# Fitting an antibody Fv to a helical face of an XRE family regulator

The antibody Fv in this study covered a largely helical surface near the N-terminus of an XRE family transcriptional regulator from Bacilli. Its heavy chain lay over an aromatic patch bordered by charged side chains, while its light chain met a more polar stretch of helices and loops. The structures and binding outcomes described here all came from computational prediction, and none was measured.

Target sequence: MQYKLFALRKEQNMSQSEVASLLGITTKTYGLKERGESPFDSDEMFKLSRLFNRPMDEIFLPRSHRIGDKF

Starting Fv: VH: QVQLVQSGAEVKKPGASVKVSCKASGYDFTESIIVWVRQAPGQGLEWMGDLVVELDKAFYSENFKGRVTMTRDTSTSTVYMELSSLRSEDTAVYYCARDPNPDVESDHWGQGTLVTVSS VL: DIQMTQSPSSLSASVGDRVTITCQASQDAAEDLSWYQQKPGKAPKLLIYYADNLGDGVPSRFSGSGSGQDYTLTISSLQPEDFATYYCLQSGGSPDTFGQGTKLEIK

Backbone model:
Amino acid sequence: MQYKLFALRKEQNMSQSEVASLLGITTKTYGLKERGESPFDSDEMFKLSRLFNRPMDEIFLPRSHRIGDKF
Amino acid sequence: QVQLVQSGAEVKKPGASVKVSCKASGYDFTESIIVWVRQAPGQGLEWMGDLVVELDKAFYSENFKGRVTMTRDTSTSTVYMELSSLRSEDTAVYYCARDPNPDVESDHWGQGTLVTVSS
Amino acid sequence: DIQMTQSPSSLSASVGDRVTITCQASQDAAEDLSWYQQKPGKAPKLLIYYADNLGDGVPSRFSGSGSGQDYTLTISSLQPEDFATYYCLQSGGSPDTFGQGTKLEIK
């Protein structure tokens, strides 16, 4: 769950559909990403950073550990 | 075992305030969203607001904005809902619940707290 | 606010019947829709989350479906313990909104 993103969206009184439209993705796809079932890509993360006027670490949770990761 | 245990029933006079507690156990409390819902006698469920626990940030229904405050204490894994300026129509059972959309876990509800407002 | 219209408001059925309850949102709910069962004097119990995912420990006779604005709860073969009131909750918009409930009674 991307709960920081959830809080920012709710603070702006926005639906998942409205944010999805601003990102140019389907509402279903946005819902999966906000729930943490699918990752945001870098372009989407930059758009959300500008939309909410926040640095990325105030919007998104850290994802992977360095140990056994996919680098 | 996920559990949400609420404080006991309360009887209040009009104009008073009530503070209901909800103690969570059996999961990572700080990564949760806690929802408050009430149900007046013979009525349906009414969303009051939610609290993003890690952020200590709440979002309230317009019907309660200005009278409701939601807070938490991470050291005791407890959330609170305070409703001020009570009226007779605030007589209801008040529930805390874990956000209905957890990634991999089921949602859980507290047992409910009856608040009775009478003169 | 997203309005939720739940249908029917009450329903009589017999054990073994297939039951269908619907919720219609006034705008796309992102499949962020849950179904709850409530018995008198009890807290609501989660049945379905994210439109079609079965809650933990919920019997497989319960199923959810839907997308966009239209969502359905189905009980494939009604059991005596299924007589209760059912609610949907949308969390895809802001604020969250319950349906008004469907009271399921024994015929």

Residues are numbered sequentially along each chain, without an antibody numbering scheme. Each design was made from, and compared with, the best one so far, called the parent sequence.

## 1. Light-chain positions 32 and 93

Swapping light-chain Asp32 to Glu and Gly93 to His was predicted to boost binding. Asp32 had hydrogen-bonded to target Gln16. Glu32 packed against target Gln16 and Thr27 and bonded to the Ser17 backbone, plausibly through its longer reach. His93 found no steady partner. The pose also shifted, and light-chain Tyr50 gained a hydrogen bond to target Gln16. Both swaps were carried forward.

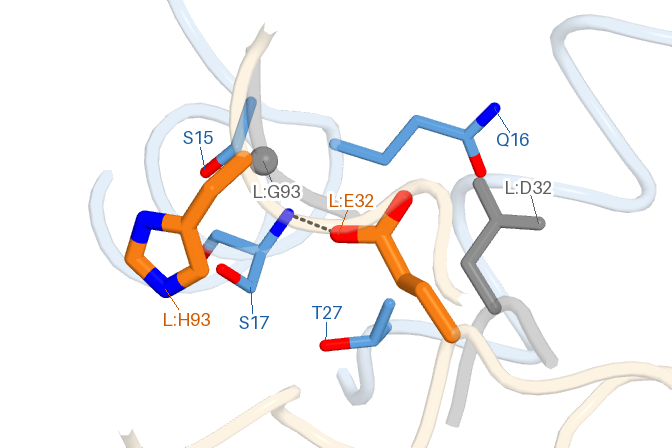
Light-chain Asp32 to Glu and Gly93 to His (old side chains gray, new orange) near target Gln16, Ser17 and Thr27 (blue), with the old binder laid onto the new pose. The close-ups each come from a single predicted structure, whose polar contacts are dashed; only those that persist from model to model count as bonds in the text.

## 2. Heavy-chain positions 33 and 54

With heavy-chain Ile33 to Trp and Glu54 to Met, the design ranked far lower. Trp33 touched target Met1 and Phe6 as isoleucine had, but Met54 lost the glutamate's contact with target Tyr3. The Fv shifted, and heavy-chain Pro100 left target Met1 and Arg35. The bulky indole may have displaced its surroundings, although neither swap was tested alone.

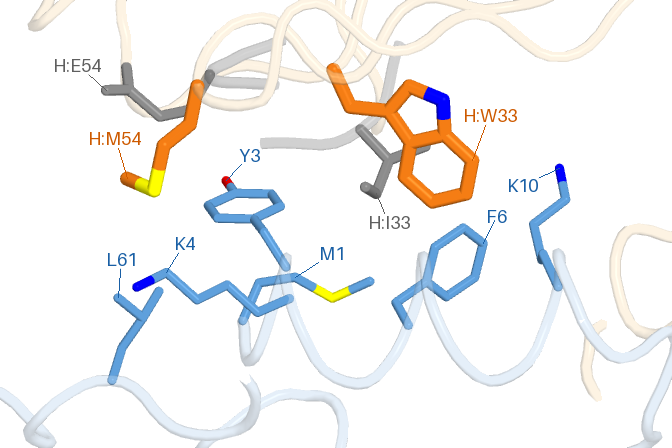
Heavy-chain Ile33 to Trp and Glu54 to Met beside target Met1, Tyr3 and Phe6.

## 3. Heavy-chain position 30 and light-chain position 50

Predicted affinity decreased sharply with heavy-chain Thr30 to Phe and light-chain Tyr50 to Val. Position 30 only grazed target Tyr3 in either form. Tyr50, however, had hydrogen-bonded to target Gln16 and lain across Lys28, Gly31 and Arg35, whereas valine reached only Lys28. Losing the broad ring and its hydroxyl was the likelier cause.

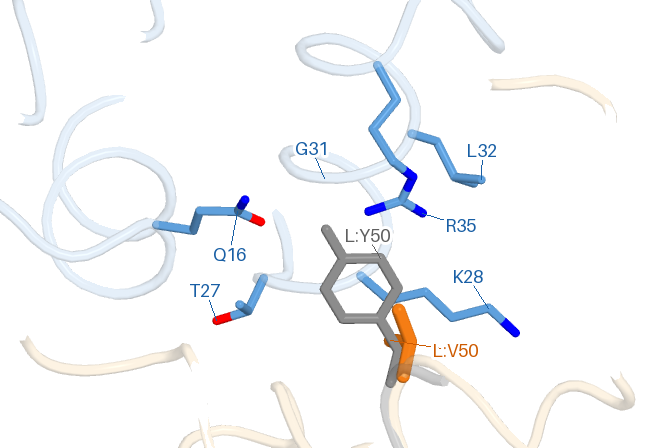
Light-chain Tyr50 to Val among target Gln16, Lys28, Gly31 and Arg35.

## 4. Heavy-chain position 52 and light-chain position 92

The pairing of heavy-chain Val52 to Asn with light-chain Gly92 to Val was computed to be highly unfavorable. Val52 had rested on target Tyr3 and Phe6, and Gly92 had brushed target Ser15. The variant could not be placed reliably, so its contacts were unknown. A polar amide may have suited the aromatic patch poorly, or valine may have crowded the light-chain loop.

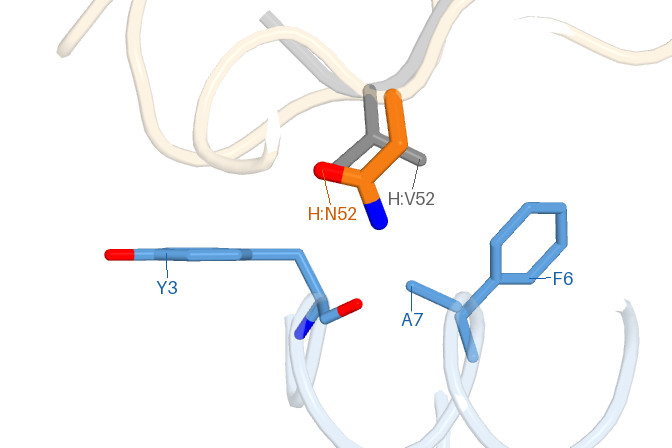
Heavy-chain Val52 to Asn near target Tyr3, Phe6 and Ala7, with the variant laid onto the earlier pose.

## 5. Heavy-chain position 33 and light-chain positions 53 and 93

Heavy-chain Ile33 to Val, with light-chain Asn53 to Ser and His93 to Gly, left predicted affinity about the same. Val33 gave up target Met1 but held Phe6, Ser53 preserved a hydrogen bond to target Lys28, and position 93 had no steady contact to lose. The smaller residues apparently did much the same work. The parent sequence was retained.

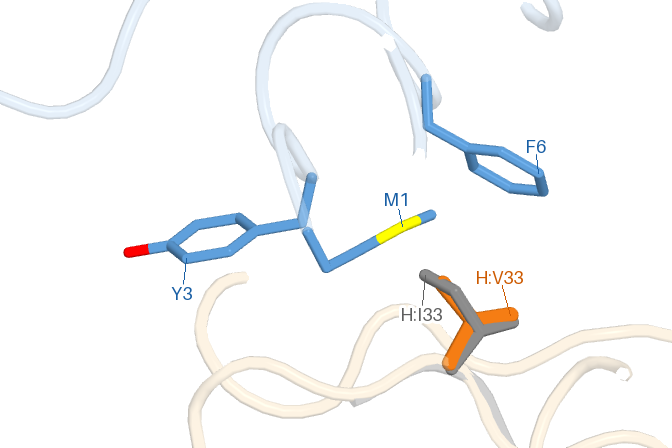
Heavy-chain Ile33 to Val beside target Met1, Tyr3 and Phe6.

## 6. Heavy-chain position 59 and light-chain position 30

Changing heavy-chain Phe59 to Gln and light-chain Ala30 to Val was expected to hurt greatly. Phe59 had spanned target Phe6, Ala7, Lys10 and Glu11, while Ala30 had only skimmed target Ser17 and Thr27. No dependable pose emerged. A flexible amide was probably a poor substitute for a ring that could cover the helix, including the hydrocarbon stems of its charged residues.

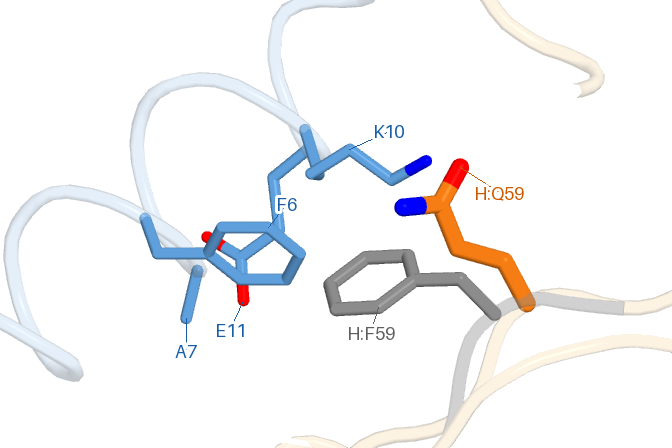
Heavy-chain Phe59 to Gln near target Phe6, Ala7, Lys10 and Glu11, with the variant laid onto the earlier pose.

## 7. Light-chain positions 31, 92 and 94

Predicted affinity increased with light-chain Glu31 to Tyr, Gly92 to Ala and Ser94 to Tyr. Ser94 had scarcely met target Asn13. Tyr94 formed a backbone hydrogen bond with it and packed against target Lys10, perhaps sheltering the lysine's long stem. That lysine lost its salt bridge to heavy-chain Asp50 but gained a backbone hydrogen bond with light-chain Ser91. Tyr31 and Ala92 made little or no contact. All three swaps entered the parent sequence.

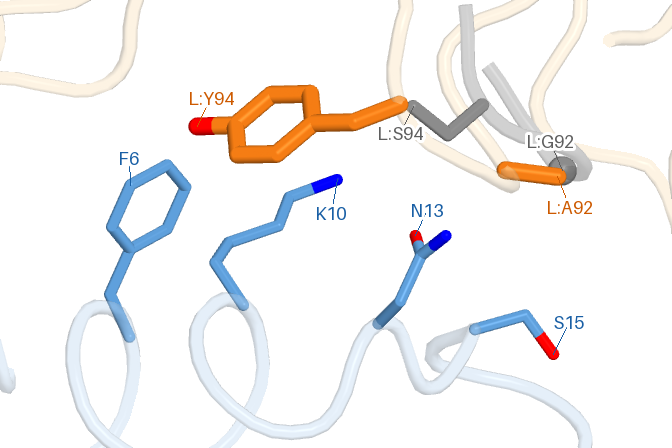
Light-chain Ser94 to Tyr and Gly92 to Ala beside target Lys10, Asn13 and Ser15.

## 8. Heavy-chain positions 30, 50 and 102

A design carrying heavy-chain Thr30 to Leu, Asp50 to Lys and Pro102 to Asp ranked lower. Leu30 had no steady partner, and Lys50 touched target Phe6 but brought a positive charge close to Lys10. Position 102 traded packing on target Arg35 for a hydrogen bond to Tyr3, which lost contact with heavy-chain Glu54 and Leu55. Repulsion and lost packing may have outweighed the new hydrogen bonding.

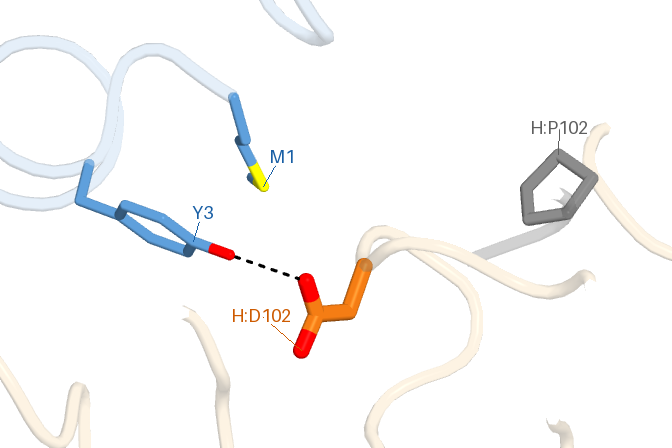
Heavy-chain Pro102 to Asp near target Met1 and Tyr3, with the old binder laid onto the new pose.

## 9. Heavy-chain position 55 and light-chain position 53

Heavy-chain Leu55 to Phe and light-chain Asn53 to His were together predicted to diminish binding. Phe55 kept leucine's contacts with target Tyr3 and Lys4 and added Leu61, while neighboring Glu54 lost target Tyr3. His53 remained peripheral. These modest changes did not clearly explain the result.

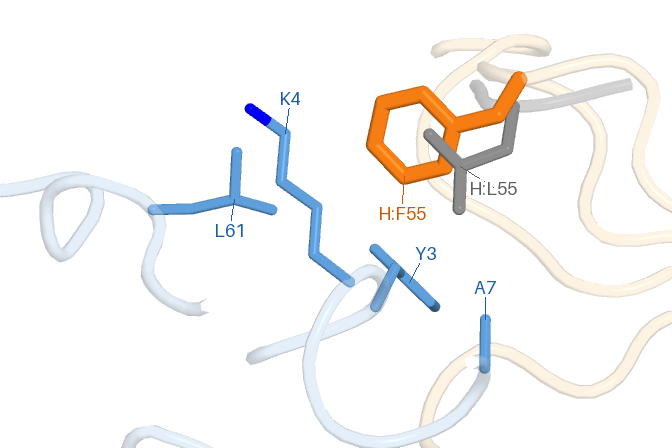
Heavy-chain Leu55 to Phe beside target Tyr3, Lys4 and Leu61.

## 10. Heavy-chain position 33 and light-chain position 93

After heavy-chain Ile33 to Ser and light-chain His93 to Asp, predicted affinity decreased steeply. Ile33 had covered target Met1 and Phe6, and His93 by now lay against target Asn13 and Ser15, bonding to the Asn13 backbone. The new complex was too uncertain to interpret, but a small, polar serine would be expected to cover the nonpolar patch poorly.

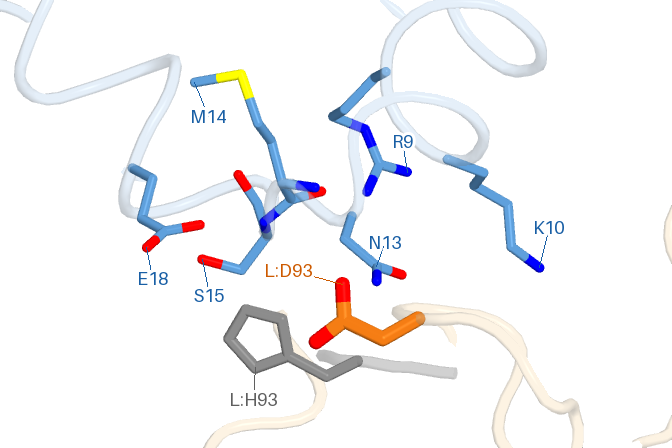
Light-chain His93 to Asp near target Asn13, Ser15 and Glu18.

## 11. Light-chain positions 53 and 93

Combining light-chain Asn53 to Asp with His93 to Gly was computed to be unfavorable. Asp53 gained a salt bridge to target Lys28, but Gly93 lost the histidine's contacts, and the backbone hydrogen bonds joining its loop to target Lys10 and Asn13 disappeared. Glycine had been tolerated in design 5, which suggested that histidine mattered only once it had engaged the target.

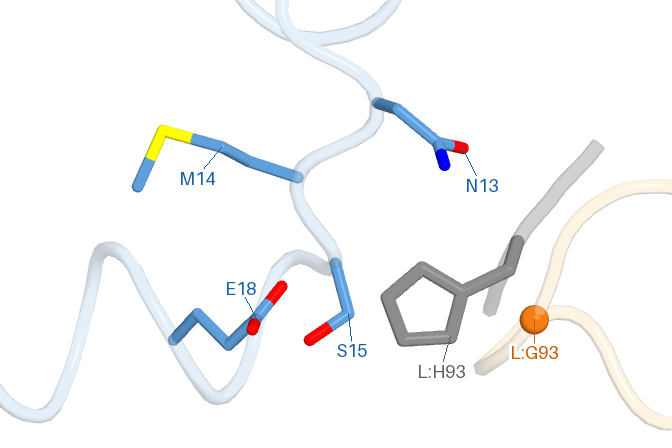
Light-chain His93 to Gly beside target Asn13, Met14 and Ser15.

## 12. Heavy-chain positions 99 and 103 and light-chain position 96

Heavy-chain Asp99 to Tyr and Asp103 to Gly, along with light-chain Asp96 to Asn, were expected to help. Where Asp99 had only grazed target Met1, tyrosine packed against both Met1 and Phe6. Gly103 removed a negative charge near target Glu37, and Asn96 stayed in marginal contact with target Lys10. Fuller nonpolar coverage and reduced repulsion could both have contributed. The three swaps were kept.

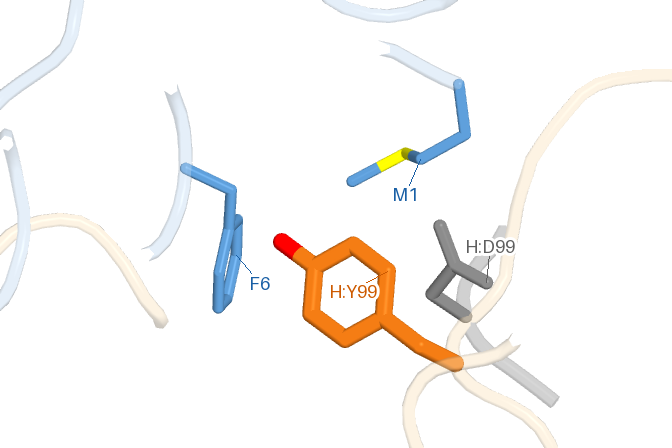
Heavy-chain Asp99 to Tyr beside target Met1 and Phe6.

## 13. Heavy-chain positions 52 and 59 and light-chain position 53

The design with heavy-chain Val52 to Trp and Phe59 to Gln, plus light-chain Asn53 to Leu, ranked lower. Gln59 lost the ring's contacts with target Ala7, Lys10 and Glu11. Trp52 left target Tyr3 and covered Phe6, Ala7 and Lys10, perhaps partly replacing the missing phenylalanine. Heavy-chain Leu55 came away from target Tyr3 and Lys4, while Leu53 stayed at the margin.

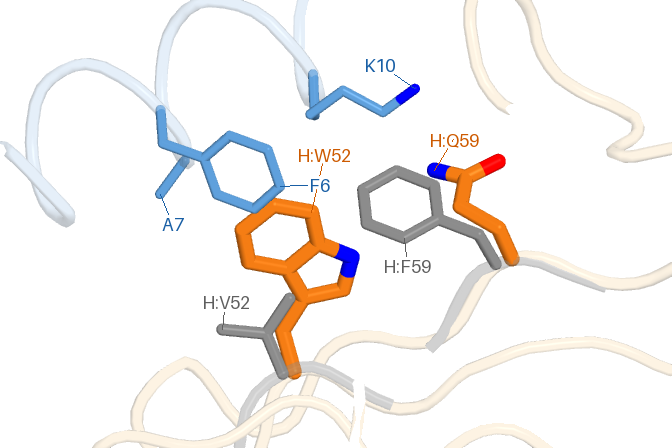
Heavy-chain Val52 to Trp and Phe59 to Gln near target Phe6, Ala7 and Lys10, with the old binder laid onto the new pose.

## 14. Heavy-chain position 102 and light-chain positions 31 and 32

Heavy-chain Pro102 to Phe, with light-chain Tyr31 to Glu and Glu32 to Ile, was predicted to diminish binding severely. In the parent sequence, Glu32 had formed a salt bridge with target Arg9 and bonded to the Gln16 backbone. Isoleucine offered only packing. Glu31 lost the contacts that tyrosine had by then made with target Thr27 and Lys28, and Phe102 kept target Glu37 but lost Arg35. Any of these losses could have mattered.

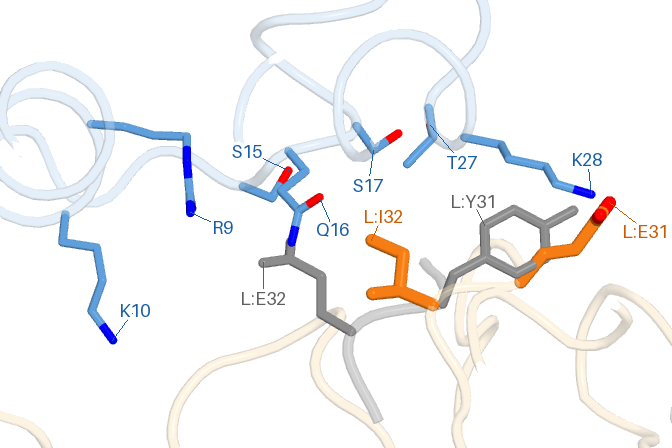
Light-chain Glu32 to Ile and Tyr31 to Glu among target Arg9, Gln16, Thr27 and Lys28.

## 15. Heavy-chain positions 54 and 55 and light-chain position 50

A large decrease in predicted affinity followed heavy-chain Glu54 to Met and Leu55 to Trp with light-chain Tyr50 to Arg. Met54 and Trp55 kept the earlier contacts and added target Leu61, but heavy-chain Tyr99 lost target Met1 and Phe6. Of the partners of Tyr50, Arg50 retained only target Arg35, a like charge. Alongside design 3, this suggested that the site needed tyrosine's ring and hydrogen bonding.

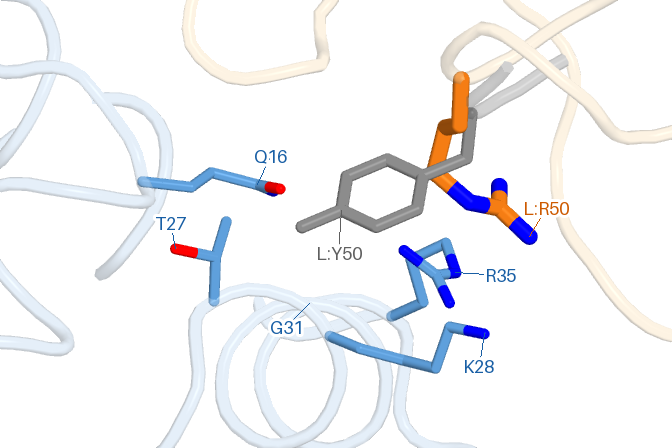
Light-chain Tyr50 to Arg among target Gln16, Thr27, Lys28 and Arg35.

## 16. Heavy-chain positions 33 and 55 and light-chain position 52

Heavy-chain Ile33 to Leu and Leu55 to Glu, combined with light-chain Asp52 to Trp, were computed to be strongly unfavorable. Leu33 lost target Met1, Glu55 lost target Tyr3, and Trp52 replaced a salt bridge to target Lys28 with simple packing. Since valine at position 33 had shed the same contact without apparent cost, uncovering target Tyr3 or breaking the salt bridge seemed likelier explanations.

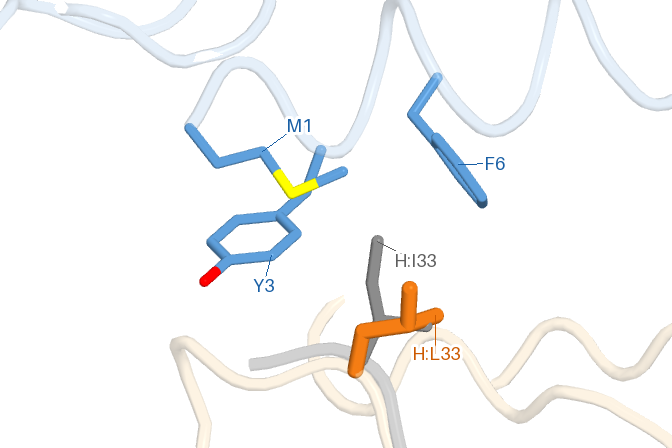
Heavy-chain Ile33 to Leu beside target Met1, Tyr3 and Phe6.

## 17. Light-chain positions 32, 91 and 94

With light-chain Glu32 to Asp, Ser91 to Asp and Tyr94 to Ser, the design ranked much lower. Asp32 kept the charge yet lost the bonds to target Arg9 and Gln16, consistent with a need for glutamate's length. Asp91 and Ser94 made only glancing contacts, without the earlier backbone hydrogen bonds to target Lys10 and Asn13. The salt bridge between heavy-chain Asp50 and target Lys10 returned but evidently did not compensate.

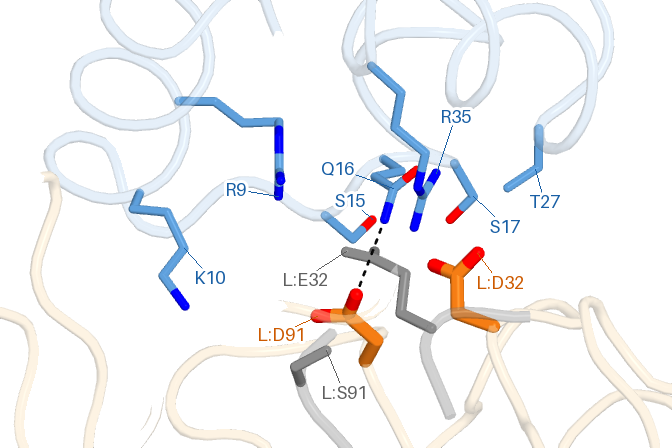
Light-chain Glu32 to Asp and Ser91 to Asp near target Arg9, Lys10 and Gln16.

## What the predictions favored

Design 12 was the best overall and ranked far higher than the start, with a confidently predicted interface. It carried heavy-chain Tyr99 and Gly103 and light-chain Tyr31, Glu32, Ala92, His93, Tyr94 and Asn96.

Final Fv: VH: QVQLVQSGAEVKKPGASVKVSCKASGYDFTESIIVWVRQAPGQGLEWMGDLVVELDKAFYSENFKGRVTMTRDTSTSTVYMELSSLRSEDTAVYYCARYPNPGVESDHWGQGTLVTVSS VL: DIQMTQSPSSLSASVGDRVTITCQASQDAAYELSWYQQKPGKAPKLLIYYADNLGDGVPSRFSGSGSGQDYTLTISSLQPEDFATYYCLQSAHYPNTFGQGTKLEIK

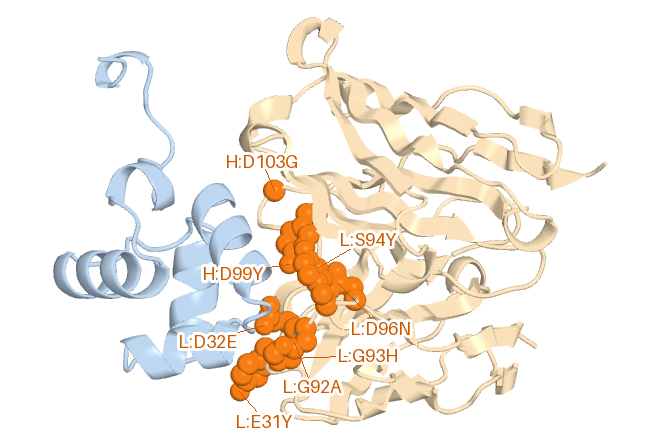
The final complex, with the target pale blue, the binder pale orange and side chains that differ from the start as orange spheres.

Because swaps always came in groups, preferences at single positions remained inferences. Over target Met1, Tyr3, Phe6 and Ala7, the predictions favored modest aliphatic side chains at heavy-chain positions 33, 52 and 55, flanked by aromatic rings at 59 and 99. On the polar side they favored light-chain Tyr50 spanning target Gln16 and Arg35, light-chain Glu32 reaching target Arg9, and light-chain His93 and Tyr94 against target Asn13 and Lys10. Salt bridges from heavy-chain Lys57 to target Glu11 and from light-chain Asp52 to target Lys28 completed the modelled interface.

The predictions disfavored designs that put polar or oversized residues at the three aliphatic positions, removed the ring at heavy-chain 59 or light-chain 50, shortened or neutralized light-chain Glu32, or placed like charges beside target Lys10, Arg35 or Glu37.